# Nanobody mutations against sorbitol-6-phosphate 2-dehydrogenase

Target, sorbitol-6-phosphate 2-dehydrogenase from Enterobacteriaceae: MDQATKWLDLSGKVVIVTGGSMGLGEKMVENLHANGATVVYADLSPNQTFSQCDDITFIKCDVTDKKKLKT

Starting nanobody, numbered sequentially along the chain: QVKLQESGGGLVQPGGSLRLSCASSVPISKFYRLGWYRQAPGKQRELVAGISALGLTIYADSVKGRFTISRDDAKNTVFLQMNSLTTEDTAVYYCNAARKRGGEPFDYWGQGTQVTVSS

Predicted structure:
């Protein structure tokens, strides 16, 4: 039920999205940014569309590596 | 010195169409969102349609299927195509854009353009 008839205000928020280059993660980055968030996304390779946005930053990270996710 | 200027409003009969334009004095690629709001007499200003820097669009339920927002970055312009107009669409339509400067959010508004749908 997506009846978004107004923008949320996420300006001033910094959000980290793992797996942000494709699929659901990509849509999360897009939506967070449209609402004013500064987004840092982690993936194996960047999404080239996001490079046009100064407030979306890529971090290379193997999001499938269980050793990195274990703490 | 960000300036937004609407045009394209006017008087139209029910069932007619209008196309609104919003020209920006700065590249529209600098805004993380742009959109159109409207305000009828005695009502609150409401979001009609929005478009993000990445092309995500949203619409009020009352205009879905009838209105289309679009952008032309080369012309620094955002458009609202309004089809199948009814008297309920009569309002002042405002262009709005938001960007961050030094990490701070800023909203910018045009002066508005009147749309009147009347027999």
């Amino acid at each position: 039920m997506d009846q978004a008839t107004k923008w949320l205000d996420l300006s001033g928020k910094v959000v980290i999205v793992t797996g942000g280059s494709m699929g659901l993660g990509e849509k999360m980055v897009e939506n967070l940014h449209a609402n004013g968030a500064t987004v840092v996304y982690a993936d194996l390779s960047p999404n080239q569309t996001f490079s046009q946005c100064d407030d979306i930053t890529f971090i290379k990270c193997d999001v499938t590596d269980k050793k990195k996710l274990k703490t | 010195q960000v300036k937004l200027q609407e045009s394209g409003g006017g008087l139209v009969q029910p069932g007619g169409s209008l196309r609104l334009s919003c020209a920006s004095s700065v590249p529209i690629s600098k805004f993380y969102r742009l959109g159109w709001y409207r305000q009828a007499p005695g009502k609150q200003r409401e979001l009609v349609a929005g478009i993000s820097a990445l092309g995500l669009t949203i619409y009020a339920d009352s205009v879905k299927g009838r209105f289309t927002i679009s952008r032309d970055d080369a012309k620094n312009t955002v458009f609202l195509q309004m089809n199948s107009l009814t008297t309920e669409d009569t309002a002042v339509y405002y262009c709005n854009a938001a960007r961050k400067r030094g990490g701070e959010p800023f909203d910018y508004w045009g002066q508005g353009t009147q749309v009147t749908v009347s027999s």

All structures and binding outcomes here were predicted, not measured.

## S52Y

With S52Y in CDR2, predicted affinity fell far below that of the starting design. Serine had packed against A34 in a target helix, whereas the tyrosine candidate could not be placed reliably. The ring was probably too bulky for this close approach.

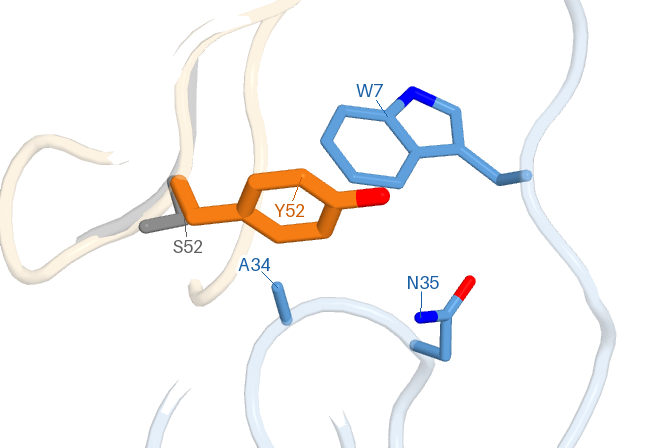
S52Y laid onto the earlier pose near target W7, A34 and N35, with the old side chain gray, the new one orange and target residues blue. In every panel, a dashed line is a polar contact in that particular model; the text follows the consensus of the predictions, so the two can differ.

## P105G

P105G in CDR3 raised predicted affinity and became the running best. Proline had rested against target S11, while glycine formed a backbone hydrogen bond to it. Binder K100 and G103 also gained hydrogen bonds to the backbone of target A37 and G12, respectively. Removing proline's constraint may have let the loop settle.

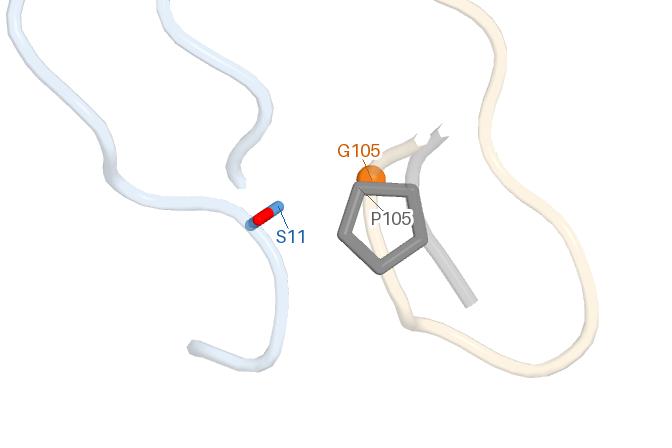
P105G beside target S11.

## L34F, K100R and E104D

Combining L34F in CDR1 with K100R and E104D in CDR3 underperformed the running best in silico. Arginine kept lysine's salt bridge to target D55 but lacked its hydrogen bond to T38, one possible cost. Binder positions 34 and 104 remained peripheral.

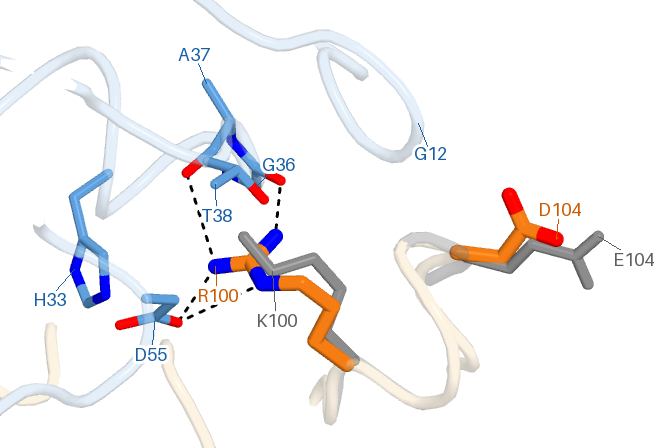
K100R and E104D with target G12, H33, G36, A37, T38 and D55.

## G50V, S52I and L56H

Predicted affinity dropped sharply with the CDR2 mutations G50V, S52I and L56H. The original residues had lain by target W7, A34 and N31, respectively, and no dependable pose emerged. Crowding at position 52 would fit the tyrosine result, although the other mutations could have contributed.

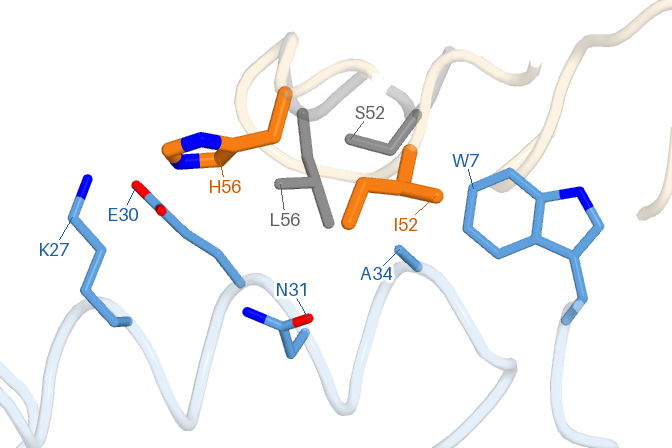
S52I and L56H laid onto the earlier pose near target W7, K27, E30, N31 and A34.

## L54M, L56R and G103N

The candidate carrying L54M and L56R in CDR2 and G103N in CDR3 had much lower predicted affinity. The leucines had packed against target residues including E30, N31 and F50, and glycine had hydrogen-bonded to G12. The new pose was too uncertain to show which change mattered.

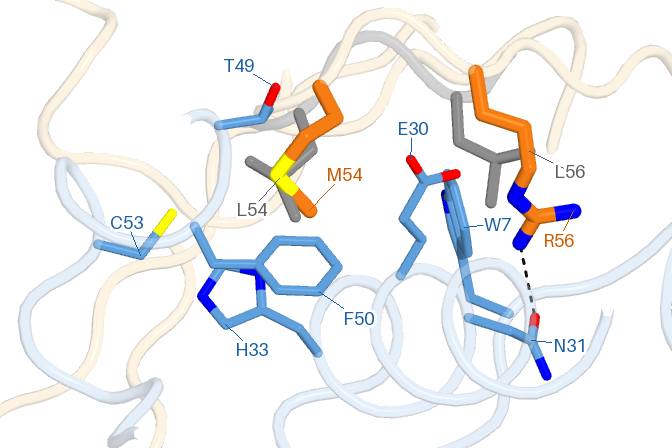
L54M and L56R with target W7, E30, N31, H33, T49, F50 and C53.

## L34M and A53L

L34M in CDR1 with A53L in CDR2 outperformed the running best in silico, and both were carried forward. M34 made no consistent contact, and L53 only grazed target H33, Q52 and C53. Binder R33 gained a hydrogen bond to the backbone of target A34, and K100 packed against G36, so the benefit may have been indirect.

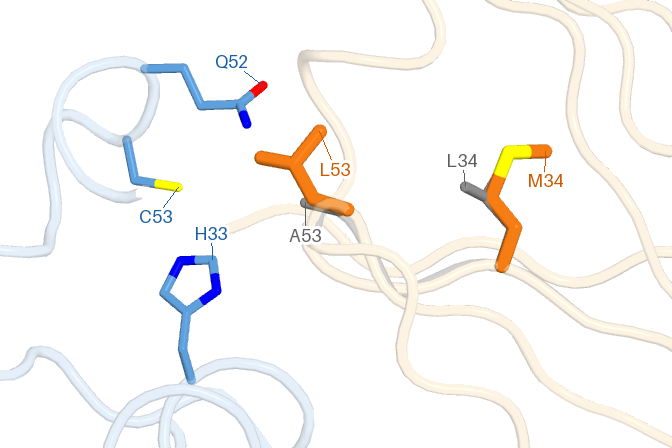
A53L and L34M with target H33, Q52 and C53.

## S52A, L54F and G103T

Predicted affinity rose again with S52A and L54F in CDR2 and G103T in CDR3, giving a new running best. Alanine retained the contact with target A34. Phenylalanine kept leucine's contacts with E30, F50 and C53 and added H33, T49 and I56, suggesting that a ring filled this partly hydrophobic patch better. Threonine preserved the backbone bond to G12 and packed against it. No single mutation could be credited.

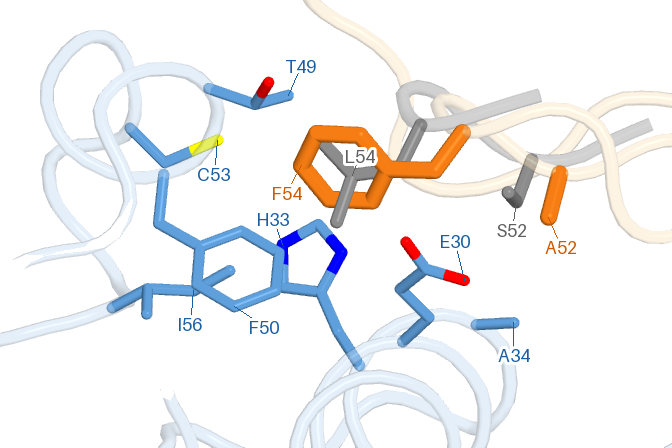
L54F and S52A with target E30, H33, A34, T49, F50, C53 and I56.

## R33Q, G50A and F54L

R33Q in CDR1 with G50A and F54L in CDR2 underperformed by a wide margin in silico. Glutamine kept the bond to target A34 but lost arginine's packing against W7, and A50 made no steady contact. Leucine gave up H33, T49 and I56. Both packing losses plausibly contributed.

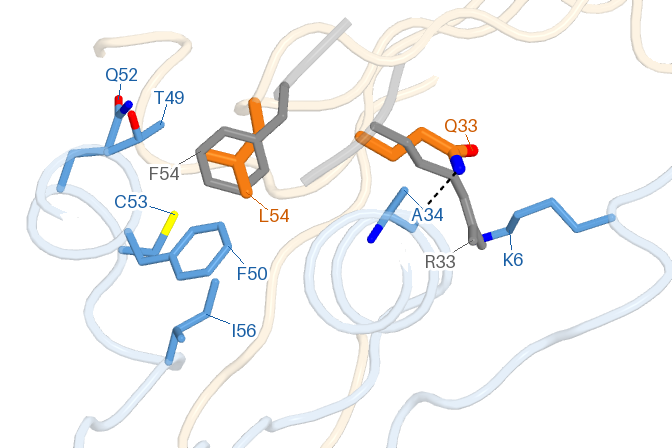
F54L and R33Q with target K6, A34, T49, F50, Q52, C53 and I56.

## Y32K, L53F and I58L

Predicted affinity was far lower with Y32K in CDR1 and L53F and I58L in CDR2. Tyrosine had covered target A34 and G36, L53 had skirted H33 and C53, and isoleucine had packed against T5 and W7. Without a reliable new pose, the cause remained unresolved.

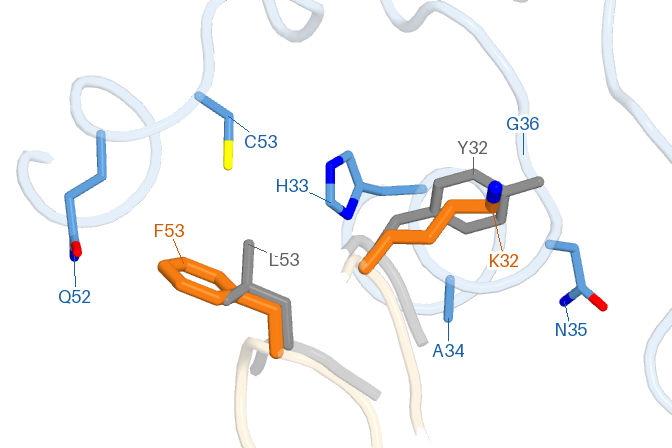
Y32K and L53F with target H33, A34, N35, G36, Q52 and C53.

## Y32R and K100L

Pairing Y32R in CDR1 with K100L in CDR3 caused a large fall in predicted affinity. Arginine kept tyrosine's contact with target G36 but not A34. Leucine, unable to form lysine's side-chain hydrogen bonds or D55 salt bridge, made only glancing contacts. Binder A52 and T103 also lost contacts, suggesting a wider loosening.

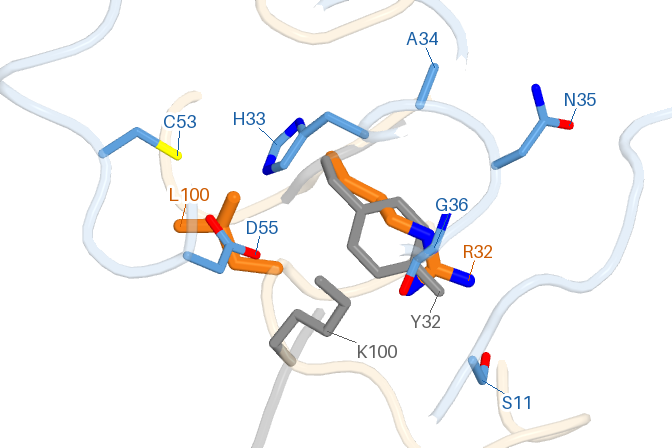
Y32R and K100L with target S11, H33, A34, N35, G36, C53 and D55.

## K100L and T103G

K100L with T103G, both in CDR3, left predicted affinity essentially unchanged, and the running best stood. Here leucine packed against target S11, G36 and D55, perhaps offsetting the lost polar bonds, while glycine kept the backbone bond to G12. This pointed to Y32R, or its pairing with leucine, as the previous candidate's problem.

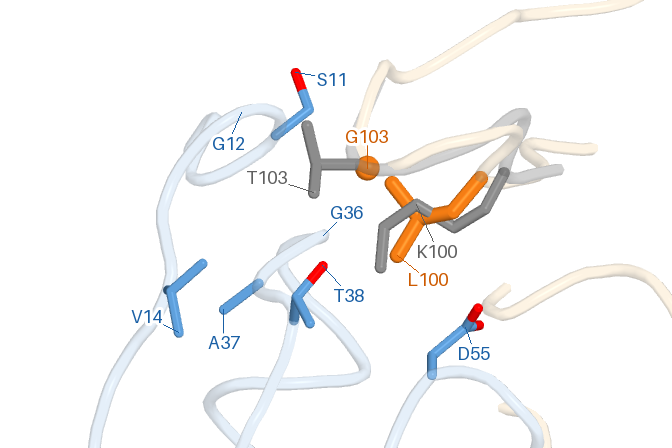
K100L and T103G with target S11, G12, V14, G36, A37, T38 and D55.

## R33D, Y59A and T103L

Predicted affinity fell steeply with R33D in CDR1, Y59A in CDR2 and T103L in CDR3. The original residues had engaged target W7 and A34, T5, and G12, respectively, and the candidate found no trustworthy pose. Short, acidic aspartate may have been a poor substitute for arginine against W7, but it was not tested alone.

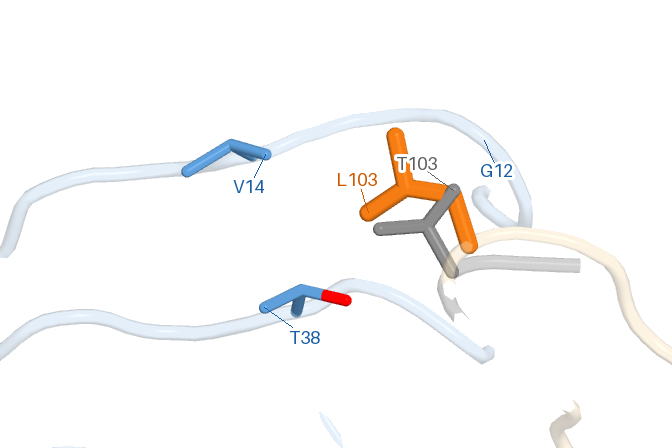
T103L with target G12, V14 and T38.

## K100T

Alone, K100T in CDR3 greatly lowered predicted affinity. Threonine only brushed target G36 and D55, and binder R33 and T103 lost their hydrogen bonds to A34 and G12. It was probably too short to supply either lysine's polar bonds or leucine's packing.

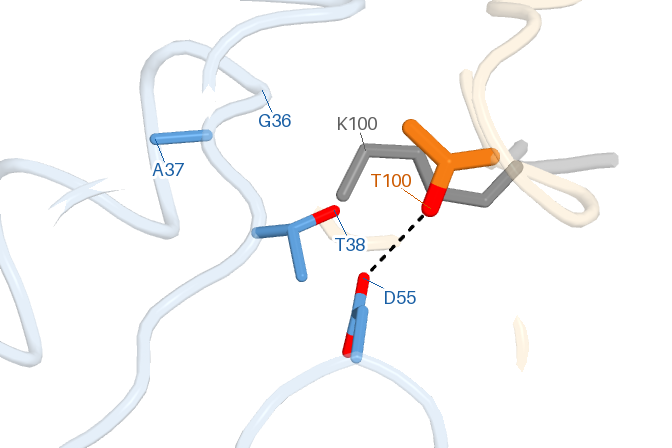
K100T with target G36, A37, T38 and D55.

## Y32F and T103I

Y32F in CDR1 with T103I in CDR3 performed on a par with the running best in silico and was not retained. Phenylalanine covered target A34 and G36 as tyrosine had, while isoleucine kept the G12 contacts and reached T38. Neither hydroxyl appeared essential.

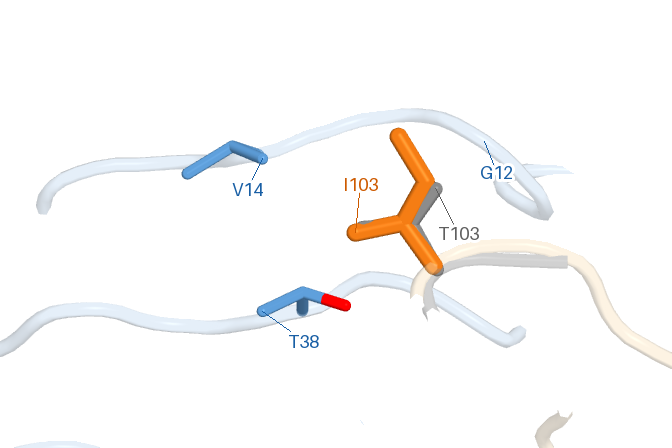
T103I with target G12, V14 and T38.

## R33I, F54Y and G105R

R33I in CDR1, F54Y in CDR2 and G105R in CDR3 together underperformed badly in silico. The replaced residues had contacted target W7 and A34, the patch around F50, and S11, respectively. The candidate's placement was uncertain, so no individual cause could be identified.

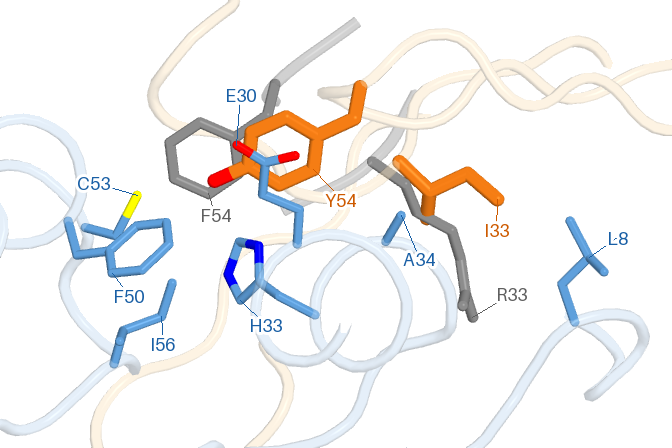
F54Y and R33I with target L8, E30, H33, A34, F50, C53 and I56.

## A98Q, K100L and G105S

Predicted affinity was higher with the CDR3 mutations A98Q, K100L and G105S, which became the running best. Leucine traded lysine's polar bonds for packing against target G36 and D55. Q98, like alanine, made no steady contact, and S105 lost glycine's bond to S11. The gain may have arisen elsewhere: binder R33 bonded to the backbone of target L8, Y32 reached H33, and I58 reached K6.

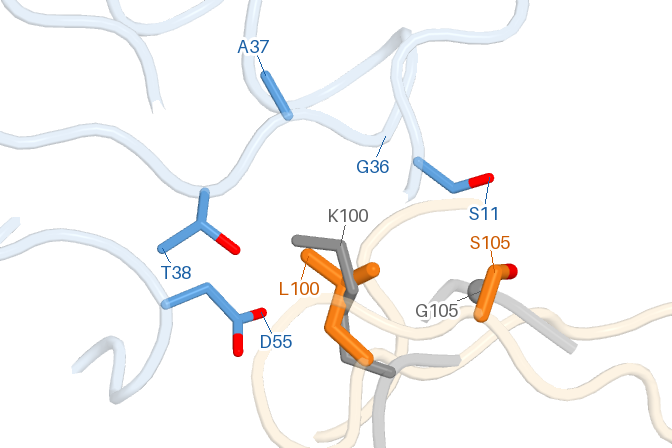
K100L and G105S with target S11, G36, A37, T38 and D55.

## F54R, L56W and Y59F

With F54R, L56W and Y59F in CDR2, predicted affinity was much lower. Arginine formed a salt bridge to target E30 and a hydrogen bond to T49 but lost phenylalanine's packing against H33, C53 and I56. Binder positions 56 and 59 stayed marginal. The polar gains apparently could not replace the ring.

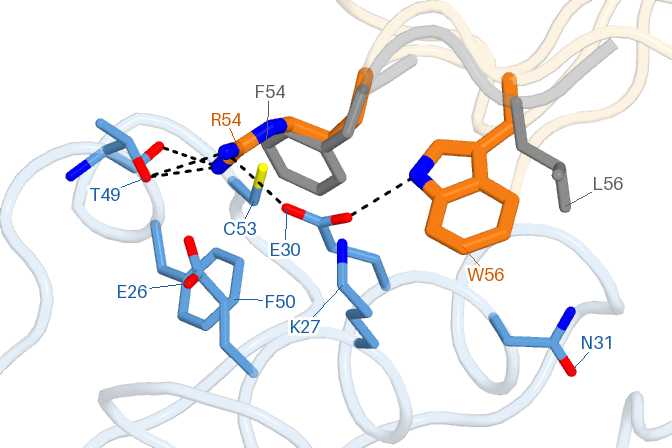
F54R and L56W with target E26, K27, E30, N31, T49, F50 and C53.

## L100F

The single CDR3 mutation L100F sharply reduced predicted affinity. Phenylalanine added target H33 and A37 to leucine's contacts, but binder R33 lost its bond to L8. The ring may have shifted the interface, though the contacts did not clearly explain so large a fall.

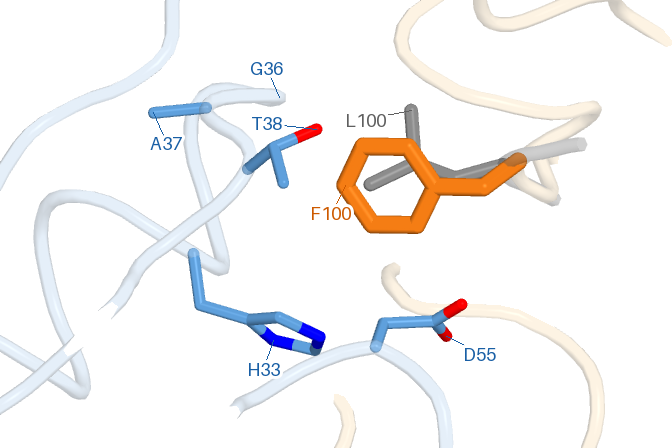
L100F with target H33, G36, A37, T38 and D55.

## A52G and Y59K

A52G with Y59K, both in CDR2, underperformed the running best in silico. Glycine only grazed target W7 and A34, while position 59 remained out of steady contact. Losing alanine's methyl group against A34 was a plausible cause.

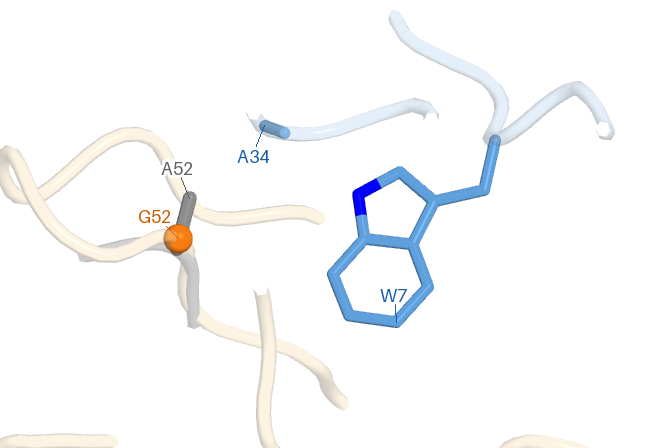
A52G with target W7 and A34.

## Final design

The best design overall carried L34M, S52A, A53L, L54F, A98Q, K100L, G103T and P105S. It had a confidently modelled interface and far higher predicted affinity than the start.

Final sequence: QVKLQESGGGLVQPGGSLRLSCASSVPISKFYRMGWYRQAPGKQRELVAGIALFGLTIYADSVKGRFTISRDDAKNTVFLQMNSLTTEDTAVYYCNAQRLRGTESFDYWGQGTQVTVSS

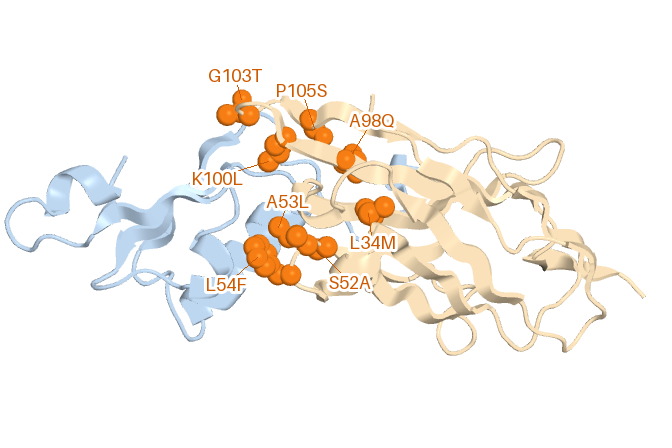
The final complex, with the target pale blue, the binder pale orange and side chains that differ from the start as orange spheres.

## What the predictions favored

In CDR2, the predictions favored a small side chain at binder position 52, with alanine against target A34, and phenylalanine at 54 in the patch around F50, C53 and I56. Leucine at 53 packed against target H33 and C53, and isoleucine at 58 against K6 and W7. In CDR1, they favored an aromatic ring at 32 over target A34 and G36, and arginine at 33 to pack against W7 and bond to the backbone of L8 and A34.

In CDR3, position 100 accepted lysine or, depending on accompanying mutations, leucine against target G36 and D55. Position 103 bonded to G12 through its backbone and tolerated glycine, threonine or isoleucine, while glycine at 105 was preferred to proline.

The clearest changes to avoid were tyrosine at 52 and threonine or phenylalanine at 100. Replacing R33 or F54, or putting a positive charge at 32, also accompanied large predicted losses, though only alongside other mutations.